# Side-chain swaps in a minibinder against a Fido domain-containing protein

The target was a Fido domain-containing protein from Eubacteriales.

Target sequence: MNITDKYNMTQEENIFYAKRNLVDSIWKEAMLEGVPFTFPETQTIVEGMKLDGKKEDDIVKVRNLKHSWEFLFDSIDYPLDFRYIKQMNHEVGKEGIVLNAGMLRNSEVSIGGTEWKPAIPDEEIVQGEIKEILSNYCVTDKSITLMLYLMRSQLFTDGNKRTAQLCANQIMIQNGKGIIAIPVKELQTFTGLLVEYYQTNRMTDIKKFVYEKGIDGLVIDREMTVQEEMSTYDFIKRSREIRSEKNKSKTR

Starting minibinder sequence: MKETMKQVKKLKAQVTEIAKTMTDDEAKEFAAFFEKLMDNTDDGLEVLALRQFKDAVEDVLKSR

In silico complex, binder last:
Amino acid sequence: MNITDKYNMTQEENIFYAKRNLVDSIWKEAMLEGVPFTFPETQTIVEGMKLDGKKEDDIVKVRNLKHSWEFLFDSIDYPLDFRYIKQMNHEVGKEGIVLNAGMLRNSEVSIGGTEWKPAIPDEEIVQGEIKEILSNYCVTDKSITLMLYLMRSQLFTDGNKRTAQLCANQIMIQNGKGIIAIPVKELQTFTGLLVEYYQTNRMTDIKKFVYEKGIDGLVIDREMTVQEEMSTYDFIKRSREIRSEKNKSKTR
Amino acid sequence: MKETMKQVKKLKAQVTEIAKTMTDDEAKEFAAFFEKLMDNTDDGLEVLALRQFKDAVEDVLKSR
Repeated sequence: MNITDKYNMTQEENIFYAKRNLVDSIWKEAMLEGVPFTFPETQTIVEGMKLDGKKEDDIVKVRNLKHSWEFLFDSIDYPLDFRYIKQMNHEVGKEGIVLNAGMLRNSEVSIGGTEWKPAIPDEEIVQGEIKEILSNYCVTDKSITLMLYLMRSQLFTDGNKRTAQLCANQIMIQNGKGIIAIPVKELQTFTGLLVEYYQTNRMTDIKKFVYEKGIDGLVIDREMTVQEEMSTYDFIKRSREIRSEKNKSKTR
Repeated sequence: MKETMKQVKKLKAQVTEIAKTMTDDEAKEFAAFFEKLMDNTDDGLEVLALRQFKDAVEDVLKSR
């Protein structure tokens, strides 16, 4: 499967788009975790209002997602690397939601829906695997790959899916390639593919699913803008001689 | 936001130049100082900036 970028925004346009869709993204991320809030209830928490009659841990998870997105926007110019991933888990897991938030797991965990168990992470192996994933020049492909890797590897005691989605989105937004968010109506299908991926370590089907269903953004008409700028004829025809002068003009 | 990152990059360059004047032992202590500062803050943005400075020192050591 050939994955290419679906969107081509500036970083600033992508930040605007992500902020406009912030409540929706948080809602989808919380629903993947089984947090049973409606969109308006999620919006209430994101806007800093009180939500009565709900489980406190669930409210804190949504509040932490809001703060983690704010951290993402404030850190958009930093490189995504292993240290950034650990810091994102720390942000996700604040207020006691994740035991030892931001620290690699040193104990076994079980994943619901499968007998497969992730290995206890080894820092050097993990750093090498992440560097390999991030070496891909295709921003969208490496972002999806990183997200799926982080979901399966279970580097932390908890918050792994939230951390994975936020880290993938940091790369996407930094490079103007859209946002990744699994639509709520697709979550059952995504979860089934995720269990299959856990069991087999084969990304093909789930990566295709995320690419086709889980990426959104703005389509920007840059072709007209570039053409309009070139039509005034400052008039460089490119040729063999342009090496030293940039002297040949090619009109558009 | 661009202004904040410009300041971090400027400081990173200054940290690099300082580290070049140090012995290996001094530079190792300089990197450890940034690590200690990262351990003493709960501000994730400070952690990221301090990591940039630690990396600058370590890059100088790797180049030797």

All structures and binding outcomes here were predicted from computer models of the complex, not measured.

## 1. Lys54 to Gln

Swapping the binder's Lys54 to Gln, in helix 3, improved predicted binding over the starting design. Neither lysine nor glutamine held a steady contact with the target, so the contacts did not explain the gain. This design became the current lead, and Gln54 was carried forward.

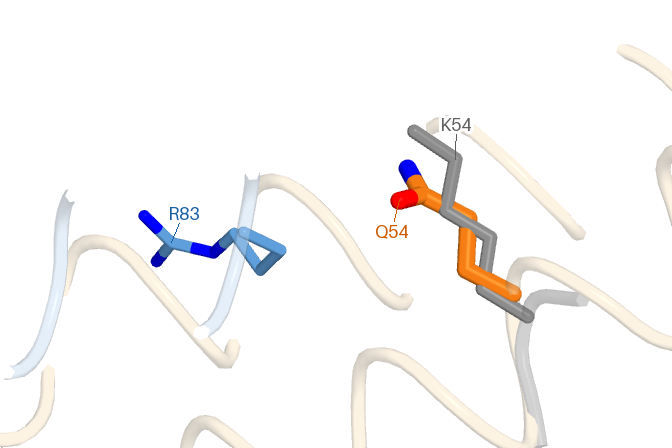
Lys54 to Gln with target Arg83, showing the old side chain in gray, the new one in orange and the target in blue. The close-ups each come from a single predicted structure, whose polar contacts are dashed; only those that persist from model to model count as bonds in the text.

## 2. Val8 to Met

With Val8 to Met in helix 1, computed binding went down sharply. Both side chains only grazed target Tyr78, and a new salt bridge between binder Asp55 and target Arg83 did not rescue the design. The longer methionine may have disturbed the binder's own packing, though the contacts gave no clear cause.

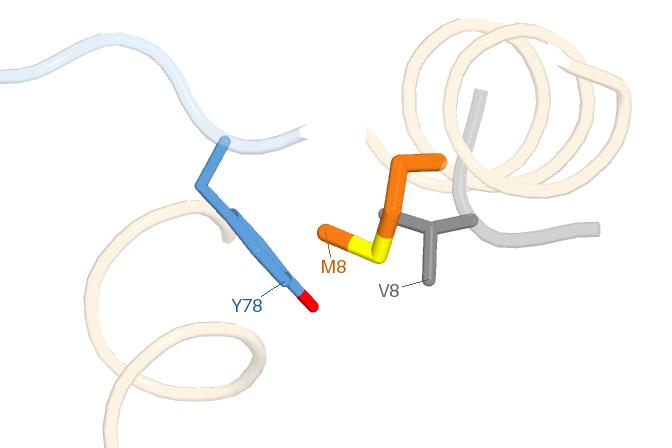
Val8 to Met, shown with target Tyr78.

## 3. Lys9 to Ala and Met38 to Ala

A design pairing Lys9 to Ala in helix 1 with Met38 to Ala in helix 2 scored far below the current lead. Lys9 had made no stable contact, and Met38 had only brushed target Arg83, yet the variant could not be placed on the target with confidence. Either side chain might have supported the binder's fold, but their effects could not be separated.

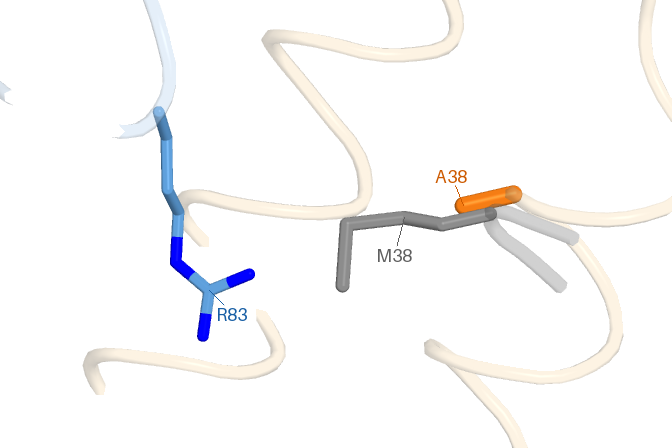
Met38 to Ala, shown with target Arg83.

## 4. Lys2 to Ser

Predicted binding was essentially unchanged by Lys2 to Ser, in the binder's N-terminal loop. The lysine had made only glancing contact with target Asp77, while the serine formed a backbone hydrogen bond to it. The lysine apparently offered little that a small polar residue could not replace, and the swap was not kept.

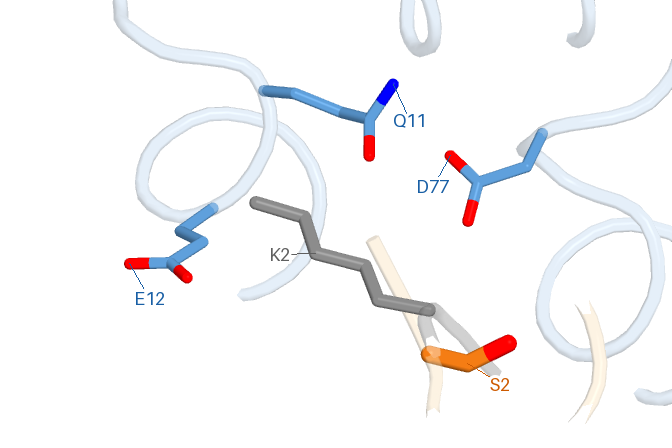
Lys2 to Ser, with target Gln11, Glu12 and Asp77.

## 5. Lys2 to Arg and Arg51 to Lys

Computed binding went up when Lys2 to Arg was combined with Arg51 to Lys in helix 3. Where Lys2 had scarcely reached target Asp77, Arg2 formed a salt bridge with it and a hydrogen bond to target Gln11. Lys51 lay against target Arg83, as Arg51 had.

Arginine's broad guanidinium group can engage several polar partners, which made position 2 a plausible source of the gain, although neither swap was tested alone. Both joined Gln54 in the current lead.

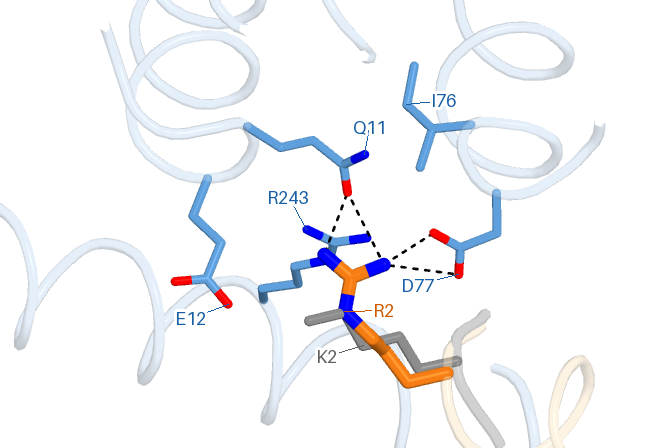
Lys2 to Arg, with target Gln11, Glu12, Ile76, Asp77 and Arg243.

## 6. Met1 to Tyr

Changing Met1 to Tyr at the binder's N-terminus reduced predicted binding. Methionine had rested on target Asp74 and Ser75, whereas tyrosine found no lasting contact. A flexible chain probably settled onto this helical surface more easily than a rigid ring, and Met1 stayed.

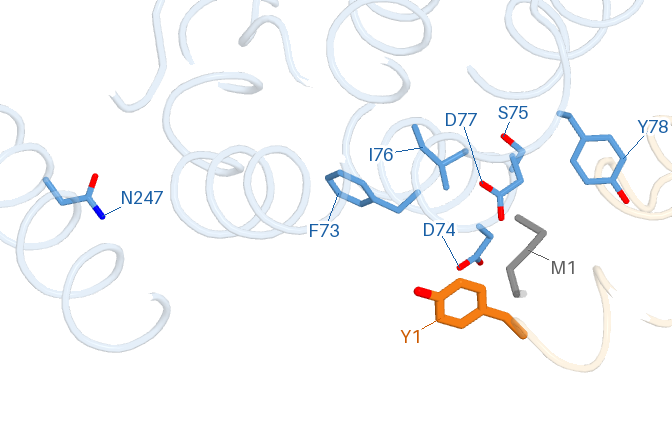
Met1 to Tyr, with target Phe73 through Tyr78 and Asn247.

## 7. Lys51 to Gln

The design carrying Lys51 to Gln scored about level with the current lead. Glutamine leaned on target Arg83 just as lysine had, suggesting that a positive charge was unnecessary here.

Elsewhere, binder Met38 and Val47 came away from Arg83, while binder Asp55 formed a salt bridge with it and moved clear of the negative charge on target Asp81. Binder Asp42 also gained a backbone hydrogen bond to target Lys94. These changes may have canceled out, and the lead kept Lys51.

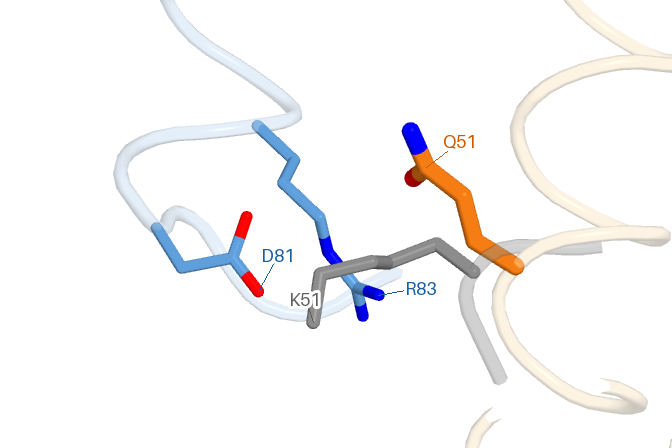
Lys51 to Gln, with target Asp81 and Arg83.

## 8. Met5 to Glu

Predicted binding fell steeply with Met5 to Glu in helix 1. Methionine had covered Asp77 and Tyr78 in a target loop. Glutamate still touched Asp77, but lost the tyrosine and brought its own negative charge close to the aspartate. The likely cost was twofold: a nonpolar contact with an aromatic ring was removed, and charge repulsion took its place.

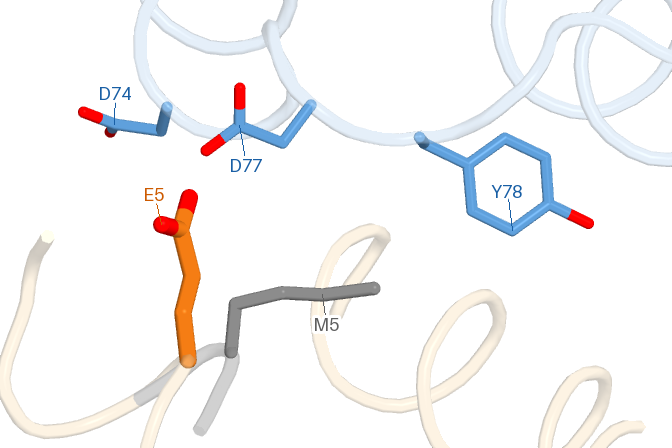
Met5 to Glu, with target Asp74, Asp77 and Tyr78.

## 9. Leu48 to Gln

Leu48 to Gln, in helix 3, greatly reduced predicted binding. The leucine had nestled against target Phe71, Tyr78 and Tyr84, and without it the binder had no reliable modeled position. Glutamine is similar in size, but its amide is costly to bury without hydrogen-bond partners, so this aromatic cluster probably needed a hydrophobic side chain.

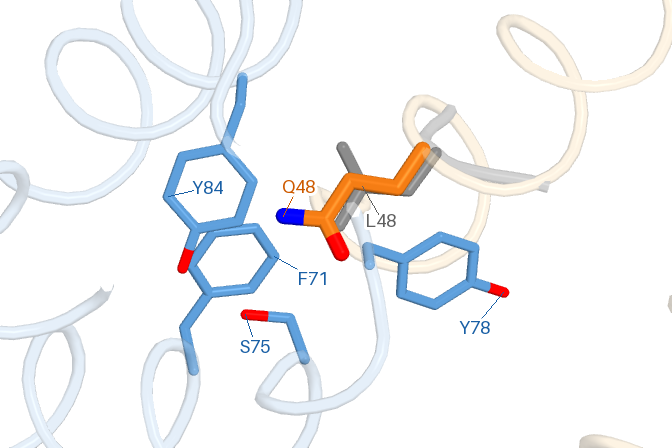
Leu48 to Gln, laid onto the earlier design's pose, with target Phe71, Ser75, Tyr78 and Tyr84.

## 10. Ala49 to Ile

One residue along, Ala49 to Ile scored far below the current lead. Alanine had just skimmed target Tyr78, and the isoleucine variant gave no trustworthy model of the complex. A light contact need not mean spare room: the bulkier, β-branched side chain may have crowded the tyrosine or the binder's neighboring helices.

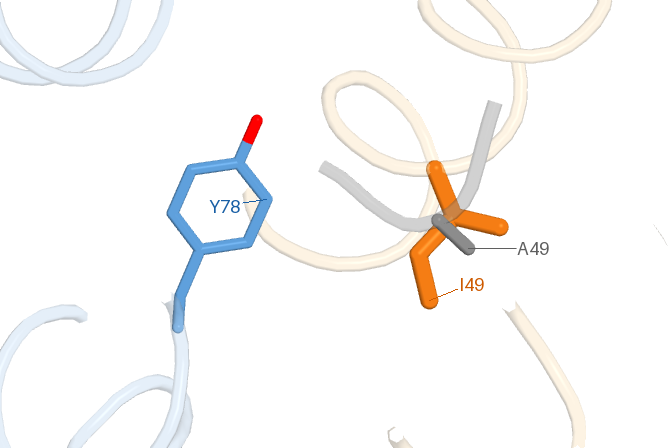
Ala49 to Ile, shown with target Tyr78.

## 11. Met5 to Tyr and Met38 to Tyr

Together, Met5 to Tyr and Met38 to Tyr sent computed binding far down. Tyr5 retained the contacts with target Asp77 and Tyr78 and added Pro79, while Tyr38 lost the methionine's contact with target Arg83.

Other binder residues shifted too. Gln52 left target Tyr78 and Val47 left Arg83, although Asp42, Leu48 and Asp55 gained contacts with target Lys94, Gln87 and Arg83, respectively. The larger rings may have displaced more useful packing than they added, but neither swap could be blamed alone.

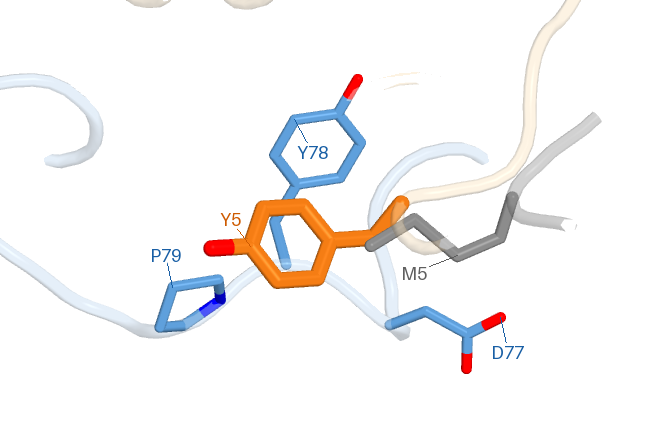
Met5 to Tyr, with target Asp77, Tyr78 and Pro79.

## 12. Asp55 to Ala

A large drop in predicted binding followed Asp55 to Ala in helix 3. The aspartate had sat near the like charge of target Asp81, and alanine made no consistent contact, so these contacts alone did not account for the loss. Asp55 had paired with target Arg83 in several other designs, and that nearby positive charge may have mattered more than the repulsion.

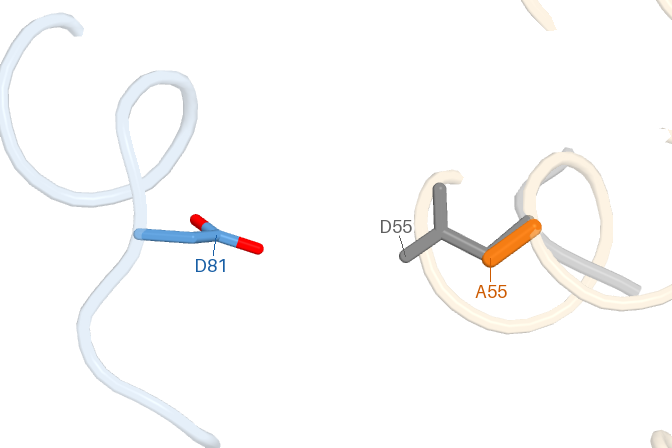
Asp55 to Ala, shown with target Asp81.

## 13. Met38 to Gln and Lys51 to Glu

The design with Met38 to Gln and Lys51 to Glu came in far below the current lead. Glu51 stayed against target Arg83 and formed a salt bridge with it, and binder Asp55 gained one too. However, Gln38 lost the methionine's packing on that arginine, as did binder Val47. Added charge pairing was evidently not enough, and the damage could have come from either swap.

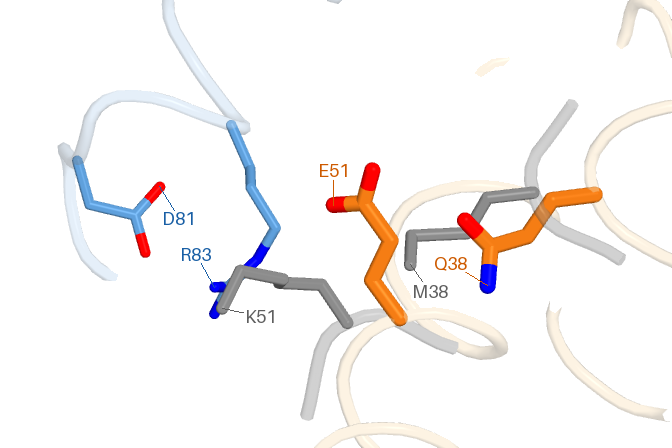
Lys51 to Glu and Met38 to Gln, with target Asp81 and Arg83.

## 14. Met1 to His and Val47 to Tyr

Predicted binding was much reduced by Met1 to His combined with Val47 to Tyr in helix 3. Met1 had lain on target Asp74 and Ser75, and Val47 on target Arg83 and Gln87. The variant's placement was too uncertain to assign new contacts. Tyrosine may have been too large for the valine's site, but replacing Met1 had already proved costly in design 6 and could also have contributed.

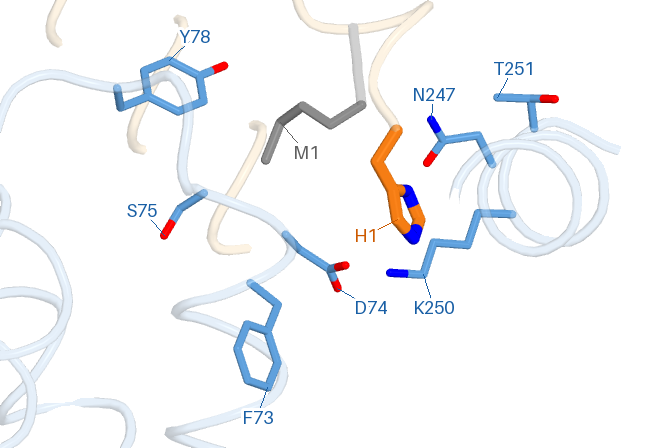
Met1 to His, laid onto the earlier design's pose, with target residues including Phe73, Asp74, Ser75 and Tyr78.

## 15. Lys51 to Gly

With Lys51 to Gly, the design scored above the current lead. The lysine's packing against target Arg83 gave way to a backbone hydrogen bond with it. The arginine also gained a hydrogen bond with binder Gln54 and a salt bridge with binder Asp55, while losing its contacts with binder Met38 and Val47.

Glycine usually costs a helix some stability, but removing the side chain may have let Arg83 settle among these polar partners. Loss of the positive charge alone seemed an unlikely explanation, since glutamine had made no real difference. Gly51 joined Arg2 and Gln54 in the current lead.

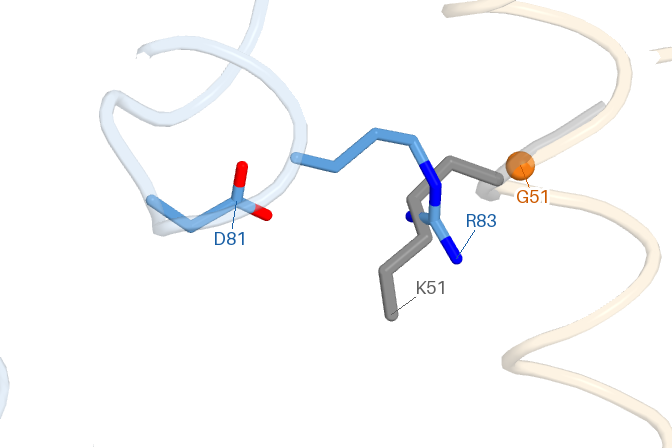
Lys51 to Gly, with target Asp81 and Arg83.

## 16. Gln52 to Asp

Computed binding dropped heavily with Gln52 to Asp in helix 3. Glutamine had packed against target Tyr78, whereas the shorter aspartate only brushed that ring and target Arg83. Binder Ala49 gained a backbone hydrogen bond to Tyr78, and binder Asp55 no longer sat close to target Asp81, but neither change compensated. Aspartate probably lacked the reach to cover the tyrosine.

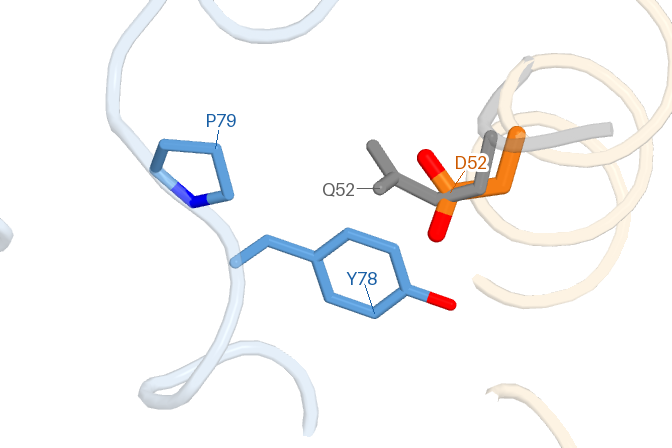
Gln52 to Asp, with target Tyr78 and Pro79.

## 17. Gln52 to Ala

At the same position, Gln52 to Ala also strongly reduced predicted binding. Alanine lost the packing on target Tyr78 and made only faint contact with target Arg83.

The binder's N-terminal end rearranged as well. Met1 picked up target Asp74 and Arg2 reached target Gln11 and Ile76, while target Asp77 lost its backbone hydrogen bond with Arg2 and its packing with Met5. Because neutral and acidic replacements both fared badly, lost coverage of Tyr78 was a likelier common cause than charge.

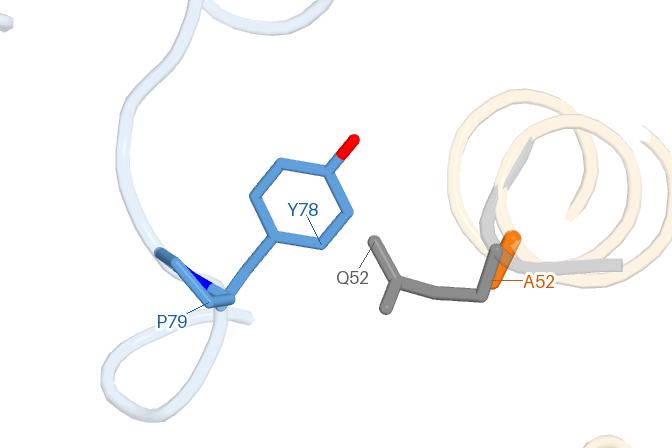
Gln52 to Ala, with target Tyr78 and Pro79.

## 18. Arg2 to Val

Swapping Arg2 to Val lowered computed binding. In the current lead, the arginine hydrogen-bonded to the backbone of target Phe73, lay along target Asp74 and made a backbone hydrogen bond to target Asp77. Valine maintained none of these, presumably being too short and nonpolar for this acidic stretch, and Arg2 was retained.

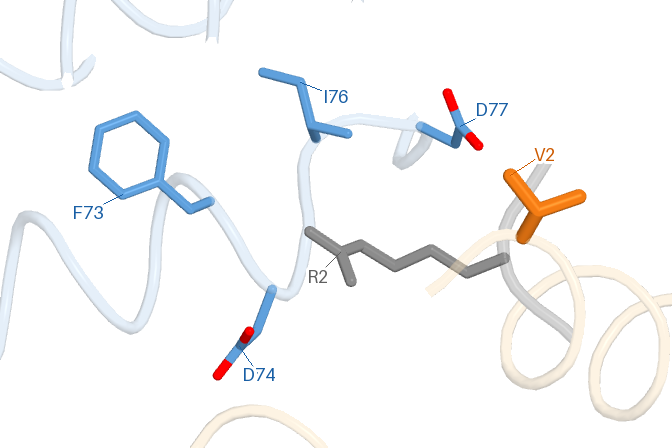
Arg2 to Val, with target Phe73, Asp74, Ile76 and Asp77.

## The best design and what the target favors

Design 15 was the best of the series, with predicted binding far above the start and a confidently modeled interface. It differed from the starting binder by Lys2 to Arg, Arg51 to Gly and Lys54 to Gln.

Final sequence: MRETMKQVKKLKAQVTEIAKTMTDDEAKEFAAFFEKLMDNTDDGLEVLALGQFQDAVEDVLKSR

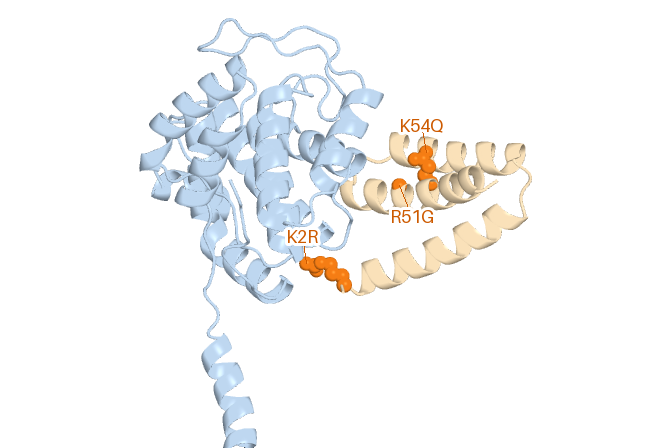
The whole final complex, with the target in pale blue, the binder in pale orange and the side chains that differ from the start as orange spheres.

The predictions favored a binder that covered the target's aromatic patch, especially Tyr78. That meant a hydrophobic leucine at binder position 48 against target Phe71, Tyr78 and Tyr84, a flexible, nonpolar methionine at position 5, and glutamine's reach at position 52. Binder Leu45 extended the packing to target Phe71, Asp74 and Ser75, Val47 met target Gln87, and Asp42 made a backbone hydrogen bond to target Lys94, though none of these three was varied alone.

Around that core, the models favored polar partners. Arginine at binder position 2 suited the target's stretch from Phe73 to Asp77. Target Arg83 was best accommodated by glycine at binder position 51, a hydrogen-bonding glutamine at 54 and an aspartate at 55, although a salt bridge to Arg83 also appeared in several poor designs and was no guarantee by itself.

On the binder, the predictions argued against an acid at position 5, a polar residue at 48, shorter side chains at 52, alanine at 55, extra bulk at 8 or 49, tyrosine at 1 and valine at 2. Replacing Met38 or enlarging Val47 also looked risky, though only paired swaps tested them. Above all, predicted binding was best when the packing around target Tyr78 stayed intact and target Arg83 had room to meet its polar partners.